# Side-chain replacements in a minibinder against an OmpH family protein

A helical surface that mixes hydrocarbon with amides and charges poses a chemical problem: a binder must cover the nonpolar groups without stranding polar ones away from water. The target here, an OmpH family outer membrane protein from Sphingobacteriales bacterium UPWRP_1, presents such a surface to a 63-residue minibinder with two helices.

Target sequence: MKTYLKLFVLSFCFMAFTTAFAQPKIGHLNSVDLLNSLNEWKTAQVELETFANKIQEQLKAKQKTVVDEYNVFVQKVQNGELTPKQQDEQQQYFQRKQSELDQDQTKAQQDLMKREDELTTPIRDKVMNAIKAVAQEKGYNYIIDTSVGATLFAAPDDDVTAFVKAKLQ

Starting binder: DKELQKIIKELQEIFEELQDITFKYFKKKFRERGGFLSGFFQGQSSLFSFFFKFLQQIYKKSQ

In silico complex, binder last:
């Protein structure tokens, strides 16, 4: 009788032990907070800001030139210096200049997006590799990004941000 | 004449301040989200087109 009880208890403990190892391990981090904590990311942000400032100043200069030319045109019309034919030619000129400015602003947007991709892709790849390394070393099956707003609760003990930051040093 | 040129100069200064304010706001959003908002320079294009059309209307009414 006591022998069968001992065997039953040992079997139950073995079953409980095996089920504890079968549970998936899920970690989490906030990717926006992680990136913003990296010096490499901060440097990329400064470079993008400098590039954006340069583009903005170039566009402002082109726009100012068109407005200044238009103000001269207005003065000439008010002074009676232009024939009706010359006024029509000037109106066509400004329509063309406005179209050219629209094209310049489209290119500016494309140039900024391209520069952003160039600067950020290598950093995002390094972060992804660090996340994968932490998952392998610590035994995480999944790591969830809490920055996207889909996570309503995440236990602090499952936060892997510090481990990933240590890999990126 | 003189009054028209003064009005046009003042409007140009206001537009340039508006460009600077919207660009400053754009850079603030970049820092907060780690990237640029899609379509920012398209928005700037629309703003300039509105401003330039407004100047043309002022000229037309002054004749």
């Amino acid at each position: 009788m006591k022998t069968y009880l001992k065997l039953f208890v040992l079997s139950f403990c073995f079953m409980a032990f095996t089920t504890a190892f079968a549970q998936p391990k899920i970690g989490h981090l906030n990717s926006v907070d992680l990136l913003n904590s990296l010096n490499e990311w901060k440097t990329a942000q400064v470079e993008l800001e400098t590039f954006a400032n340069k583009i903005q100043e170039q566009l402002k200069a082109k726009q100012k030139t068109v407005v200044d030319e238009y103000n001269v045109f207005v003065q000439k019309v008010q002074n009676g210096e232009l024939t009706p034919k010359q006024q029509d030619e000037q109106q066509q000129y400004f329509q063309r200049k406005q179209s050219e400015l629209d094209q310049d602003q489209t290119k500016a947007q494309q140039d900024l997006m391209k520069r952003e991709d160039e600067l950020t892709t290598p950093i995002r790849d390094k972060v992804m590799n660090a996340i994968k390394a932490v998952a392998q070393e610590k035994g995480y099956n999944y790591i969830i990004d809490t920055s996207v707003g889909a996570t309503l609760f995440a236990a602090p003990d499952d936060d892997v941000t510090a481990f990933v930051k240590a890999k990126l040093q | 004449d003189k009054e028209l040129q003064k009005i046009i100069k003042e409007l140009q200064e206001i537009f340039e301040e508006l460009q600077d304010i919207t660009f400053k706001y754009f850079k603030k959003k970049f820092r907060e989200r780690g990237g640029f908002l899609s379509g920012f320079f398209q928005g700037q294009s629309s703003l300039f087109s509105f401003f330039f059309k407004f100047l043309q209307q002022i000229y037309k009414k002054s004749q």

All structures and binding changes are computed predictions, not measurements. Each mutant is compared with the parent sequence, the best design up to that point.

## Binder phenylalanines near target Q109 and Q63

Replacing F to D at position 26, F to V at position 40 and Q to I at position 63 is predicted to impair binding severely. In the parent, binder F26 grazes target L112, the F40 backbone hydrogen bonds to target Q109, and the binder's terminal Q63 brushes target V77. The mutant cannot be placed reliably. Losing aromatic bulk may destabilize the binder, but the replacements cannot be judged separately.

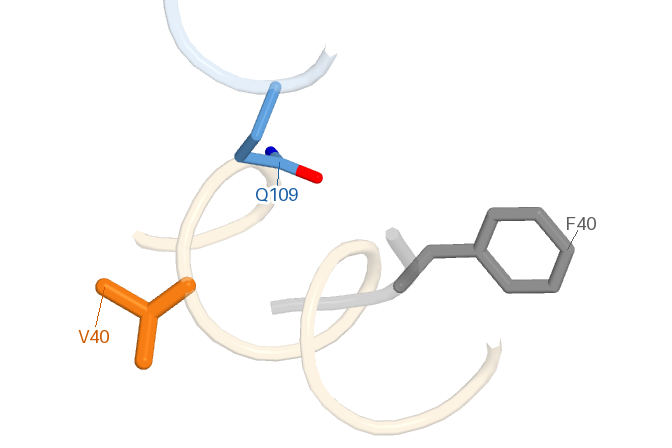
F to V at position 40 near target Q109, with the mutant laid onto the parent's pose; in close-ups, old side chains are gray, new ones orange and target residues blue. Dashes in these pictures mark polar contacts in a single prediction; the description keeps to bonds found in a majority of the models.

With F to D at position 15 alone, the binder is predicted to bind far more weakly. Binder F15, in the first helix, only skims target Q63, and aspartate keeps no stable contact. So small a loss does not explain the result; the ring may support the binder's own packing.

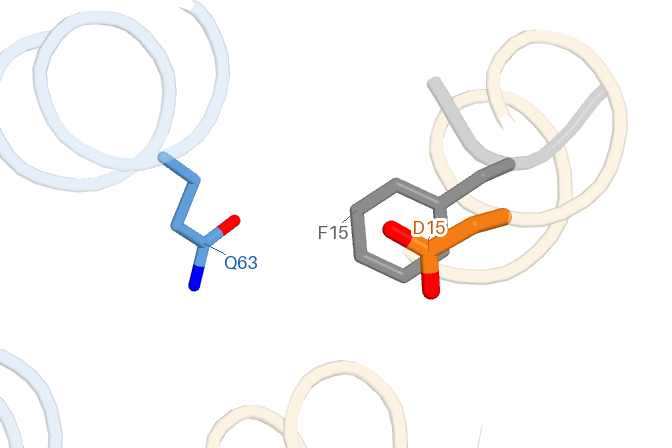
F to D at position 15, with target Q63.

## The binder's ends and the surface around target Y70

A mutant with S to H at position 45, Q to L at position 56 and Y to L at position 59 is expected to be a weaker binder. All lie in the second helix. Binder H45 rests against target D102 and Q105 but loses serine's hydrogen bond to D102. Both leucines keep the contact with target Y70, and binder L59 retains V74 and adds F73. The added nonpolar contact evidently fails to rescue this combination.

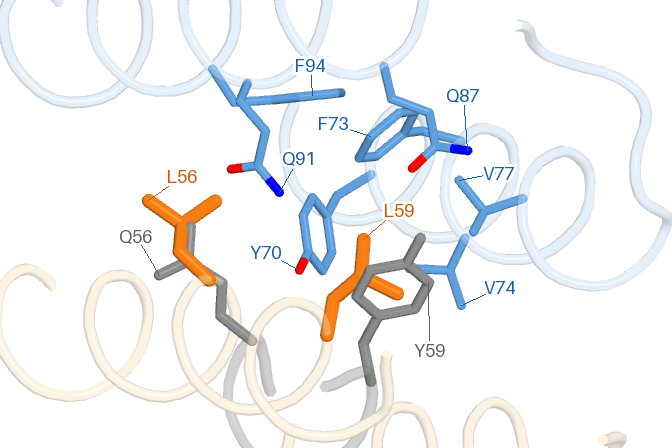
Y to L at position 59 and Q to L at position 56, with target Y70, F73, V74 and V77.

Together, D to S at position 1, I to M at position 8 and Y to V at position 59 are predicted to boost binding. The backbone of binder S1 hydrogen bonds to target Q78, which aspartate only approached. Binder I8 scarcely reached target N71, whereas the longer, flexible methionine lies against Y70, N71 and V74. Binder V59 preserves tyrosine's contacts with target Y70 and V74. Better coverage of this patch is a plausible cause, though no replacement is isolated. This mutant becomes the parent sequence.

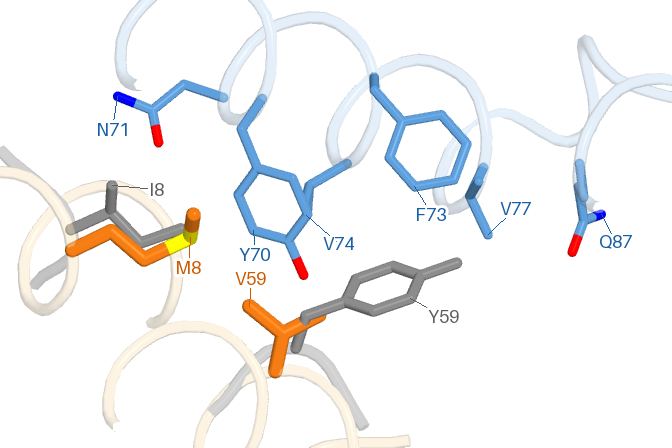
Y to V at position 59 and I to M at position 8, with target Y70, N71, F73 and V74.

## The middle of the site and its flanks

Combining F to S at position 48, F to Y at position 52 and L to I at position 55 is predicted to diminish binding sharply. In the parent, binder F48 covers target Q63, V67 and L101, binder F52 meets V66, Y70, F94 and Q98, and binder L55 touches Y70. No dependable arrangement emerges for the mutant. Serine probably leaves a gap, and tyrosine may push a hydroxyl into largely nonpolar surroundings.

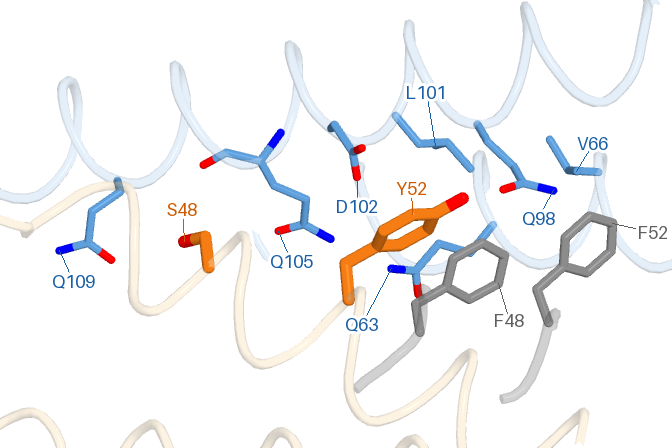
F to Y at position 52 and F to S at position 48, laid onto the parent's pose, with target Q63, V66, Q98 and L101.

The single replacement F to E at position 15 is expected to hurt binding greatly. The light contact with target Q63 gives way to an uncertain placement of the whole binder. Glutamate's extra length over aspartate is no remedy, suggesting that this position needs nonpolar bulk or tolerates negative charge poorly.

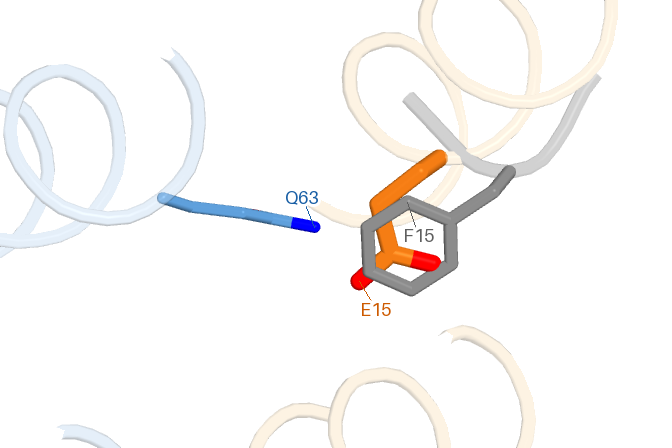
F to E at position 15, with target Q63.

The mutant carrying M to F at position 8, E to F at position 32 and Q to N at position 42 is predicted to bind more weakly. Binder F8 meets the same target residues as methionine, while F32 loses glutamate's faint contact with target V32 and N36. Binder N42 gains a hydrogen bond to target Q109, but the backbones of binder F40 and F41 lose theirs, as does G34 with target R124. The cost may lie in these backbone interactions.

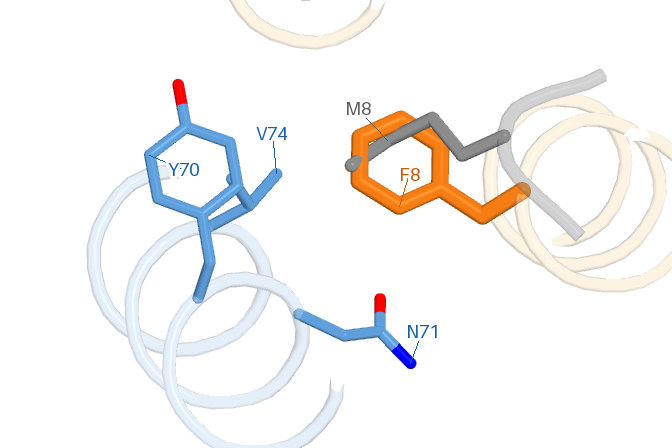
M to F at position 8, with target Y70, N71 and V74.

Introducing F to L at position 23, K to D at position 27 and F to I at position 36 is predicted to impair binding heavily. Binder F23 spans target A52, N53 and Q56; leucine reaches only Q56. Binder D27 loses lysine's hydrogen bond to target N53 and sits near target E49, where like charges may repel. In the loop, binder I36 leans on target L112 and E116 but lacks the earlier backbone hydrogen bond to E116.

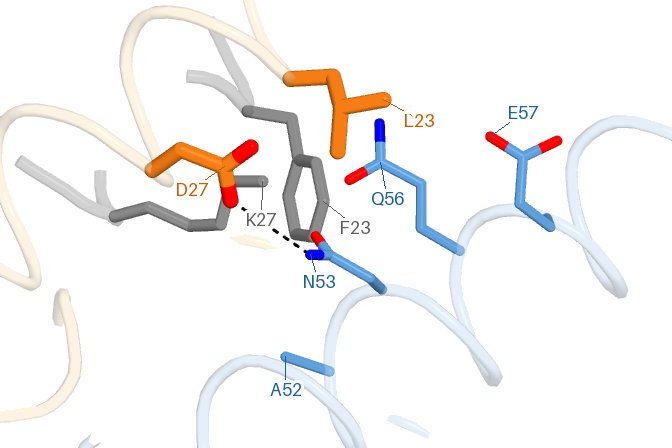
F to L at position 23 and K to D at position 27, with target A52, N53 and Q56.

On its own, E to F at position 16 is predicted to improve binding. Binder E16 hardly engages target K64, despite their opposite charges. Phenylalanine lies across target K60, Q63 and K64, probably exploiting the hydrocarbon stems of these polar side chains. Nearby, binder Q12 and Q19 gain hydrogen bonds to target N71 and Q56, respectively, although some first-helix packing is lost. F16 is carried into the parent sequence.

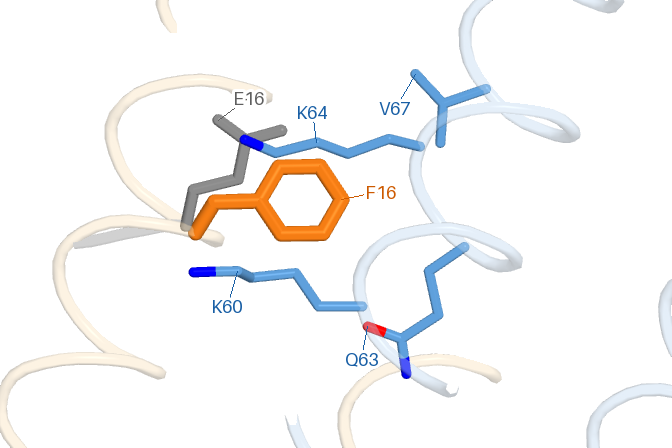
E to F at position 16, with target K60, Q63, K64 and V67.

## Contacts along both binder helices

Predicted binding is essentially unchanged by S to A at position 38. Binder S38, near the start of the second helix, touches target L112 and M113 and hydrogen bonds to E116. Alanine gives up those bonds and rests on Q109 and L112. The hydroxyl appears dispensable, perhaps because water can satisfy E116 equally well. The parent is retained.

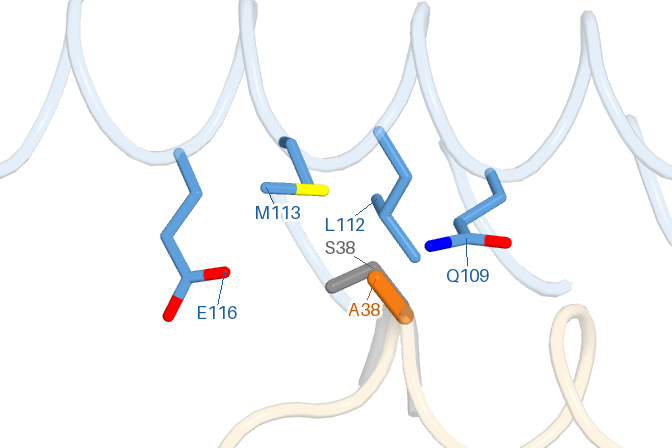
S to A at position 38, with target Q109, L112, M113 and E116.

With F to H at position 23, F to H at position 48 and K to T at position 53, the mutant is expected to be a much weaker binder. Its position on the target is unresolved. Binder K53 only brushed target Q98, whereas the phenylalanines covered the patches around target A52 and V67. Histidine is aromatic but smaller and more polar, so ring character alone may be insufficient at one or both positions.

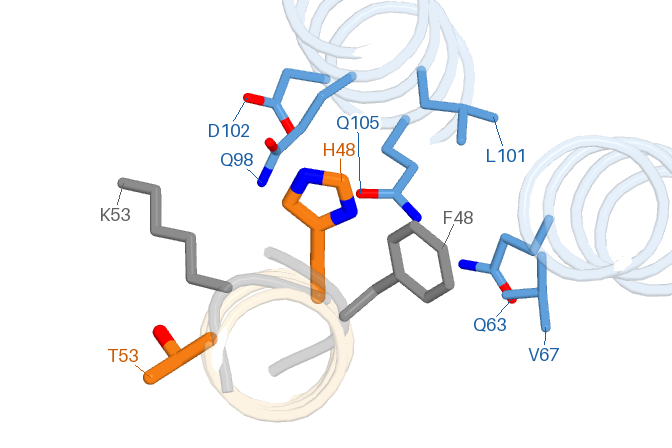
F to H at position 48 and K to T at position 53, laid onto the parent's pose, with target Q63, V67, Q98 and L101.

The replacement F to S at position 30 makes little difference to predicted binding, and the parent stays. Binder F30, late in the first helix, covers target Q45, L48 and E49 and makes a backbone hydrogen bond to Q45. Serine keeps only a trace of the Q45 contact. Compensation may explain the tolerance: binder L37 settles against target L48 and L112, and the binder G35 backbone bonds to target E116.

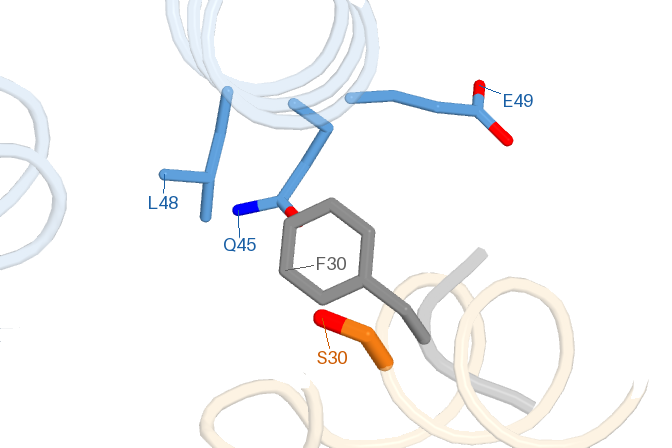
F to S at position 30, with target Q45, L48 and E49.

The combination of Q to T at position 12, K to E at position 24 and F to W at position 48 is predicted to bind more tightly. Binder T12 stays on target V67 but loses the hydrogen bond to N71, and position 24 has no persistent contact before or after. Binder W48 keeps target Q63, V67 and L101 and adds V66. The larger, mostly nonpolar ring may fill this hollow better, though its contribution is not isolated. All three replacements join the parent sequence.

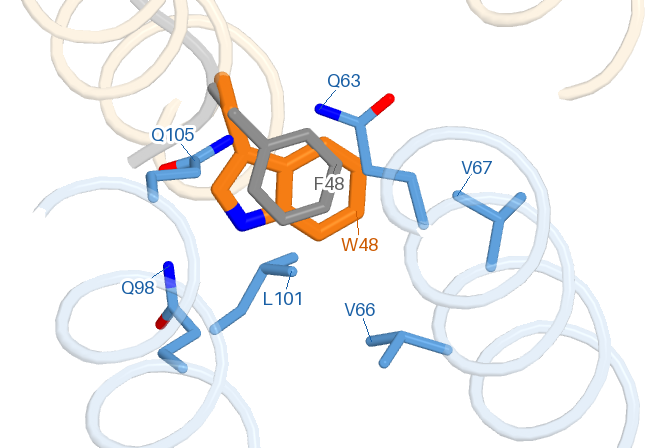
F to W at position 48, with target Q63, V66, V67 and L101.

## Polar contacts near target K60, Q63 and D102

Making D to G at position 20, K to E at position 27 and S to D at position 38 is predicted to diminish binding. Binder G20 loses the salt bridge to target K60, and glycine also favors helices poorly. Binder E27, like aspartate earlier, forfeits the hydrogen bond to target N53 and brings negative charge near E49. Binder D38 withdraws from serine's packing against target Q109, L112 and M113. Any of these could contribute.

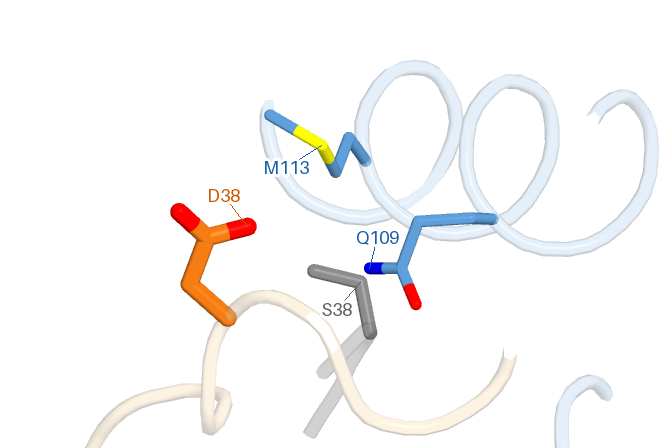
S to D at position 38, with target Q109 and M113 and the parent binder laid onto the mutant's pose.

By itself, Q to T at position 19 is expected to hurt binding severely. Binder Q19 hydrogen bonds to target Q63 from the middle of the first helix, and the mutant has no trustworthy placement. Threonine is probably too short to make that bond, and its branching may also strain the helix.

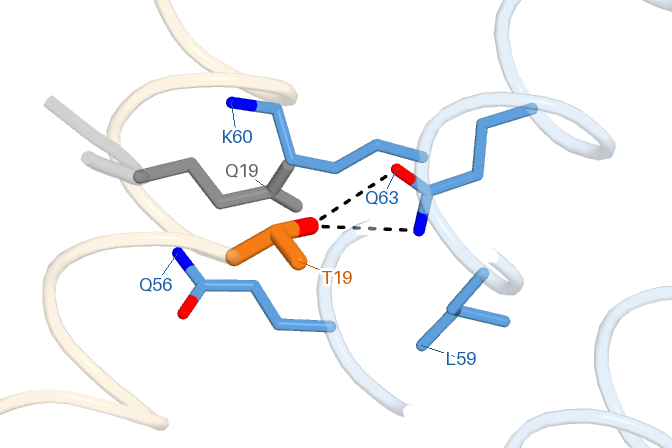
Q to T at position 19, with target Q56, L59, K60 and Q63.

A mutant with R to K at position 33, Q to A at position 42 and S to K at position 45 is predicted to bind about as well as the parent, which is kept. Binder residue 33 remains marginal beside target V32, and binder A42 loses glutamine's hydrogen bond to target Q109. Binder K45 trades serine's hydrogen bonds to target D102 and Q105 for a salt bridge to D102 and a hydrogen bond to T106. Gains and losses may cancel.

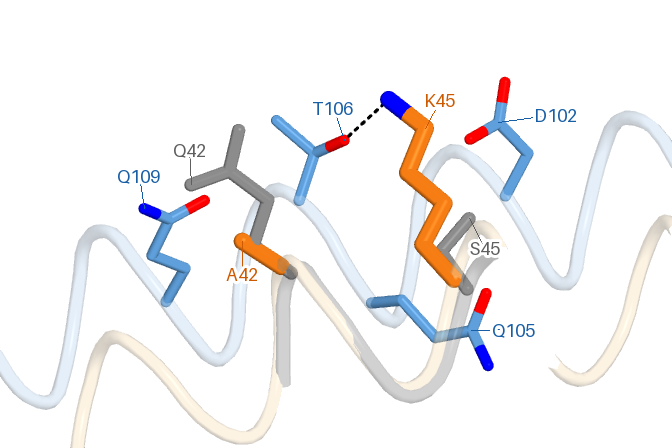
S to K at position 45 and Q to A at position 42, with target D102, Q105, T106 and Q109.

## What the target wants from a binder

The best design carries S1, M8, T12, F16, E24, W48 and V59. It has a confidently modelled interface and is predicted to bind far more tightly than the starting binder.

Final binder: SKELQKIMKELTEIFFELQDITFEYFKKKFRERGGFLSGFFQGQSSLWSFFFKFLQQIVKKSQ

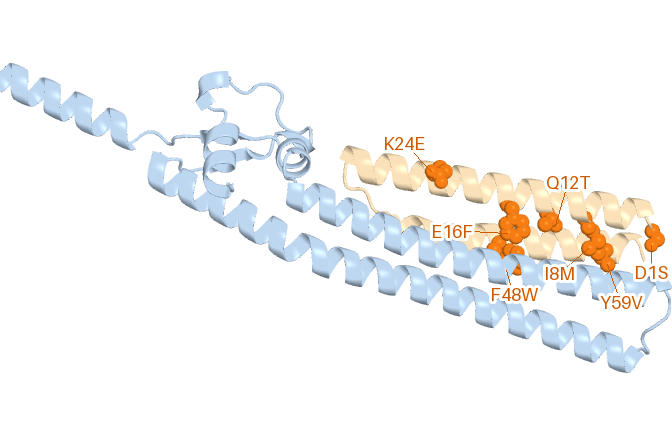
The final complex, with the target pale blue, the binder pale orange and side chains that differ from the start as orange spheres.

The predictions favor large nonpolar side chains along the target's helices. Binder W48 and F52 cover the region of target V66, V67 and L101, F23 lies over target A52, and F16 spans target K60 to K64. Binder F41, never varied, fills the patch around target I55, L59 and L112. Binder M8 and V59 suit target Y70 and V74, although their support, like that for positions 23, 48 and 52, comes from combined replacements.

Among polar groups, the predictions favor binder Q19 facing target Q63 and, less directly, binder D20 beside target K60 and binder K27 beside target N53. Position 38 accepts small, neutral residues, position 30 can lose its ring, and position 45 appears to suit serine or lysine opposite target D102.

The clearest replacements to avoid are acids at binder position 15, where phenylalanine matters despite little target contact, and threonine at 19. With less certainty, the predictions also disfavor smaller or more polar residues at 23 and 48 and negative charge at 27 and 38.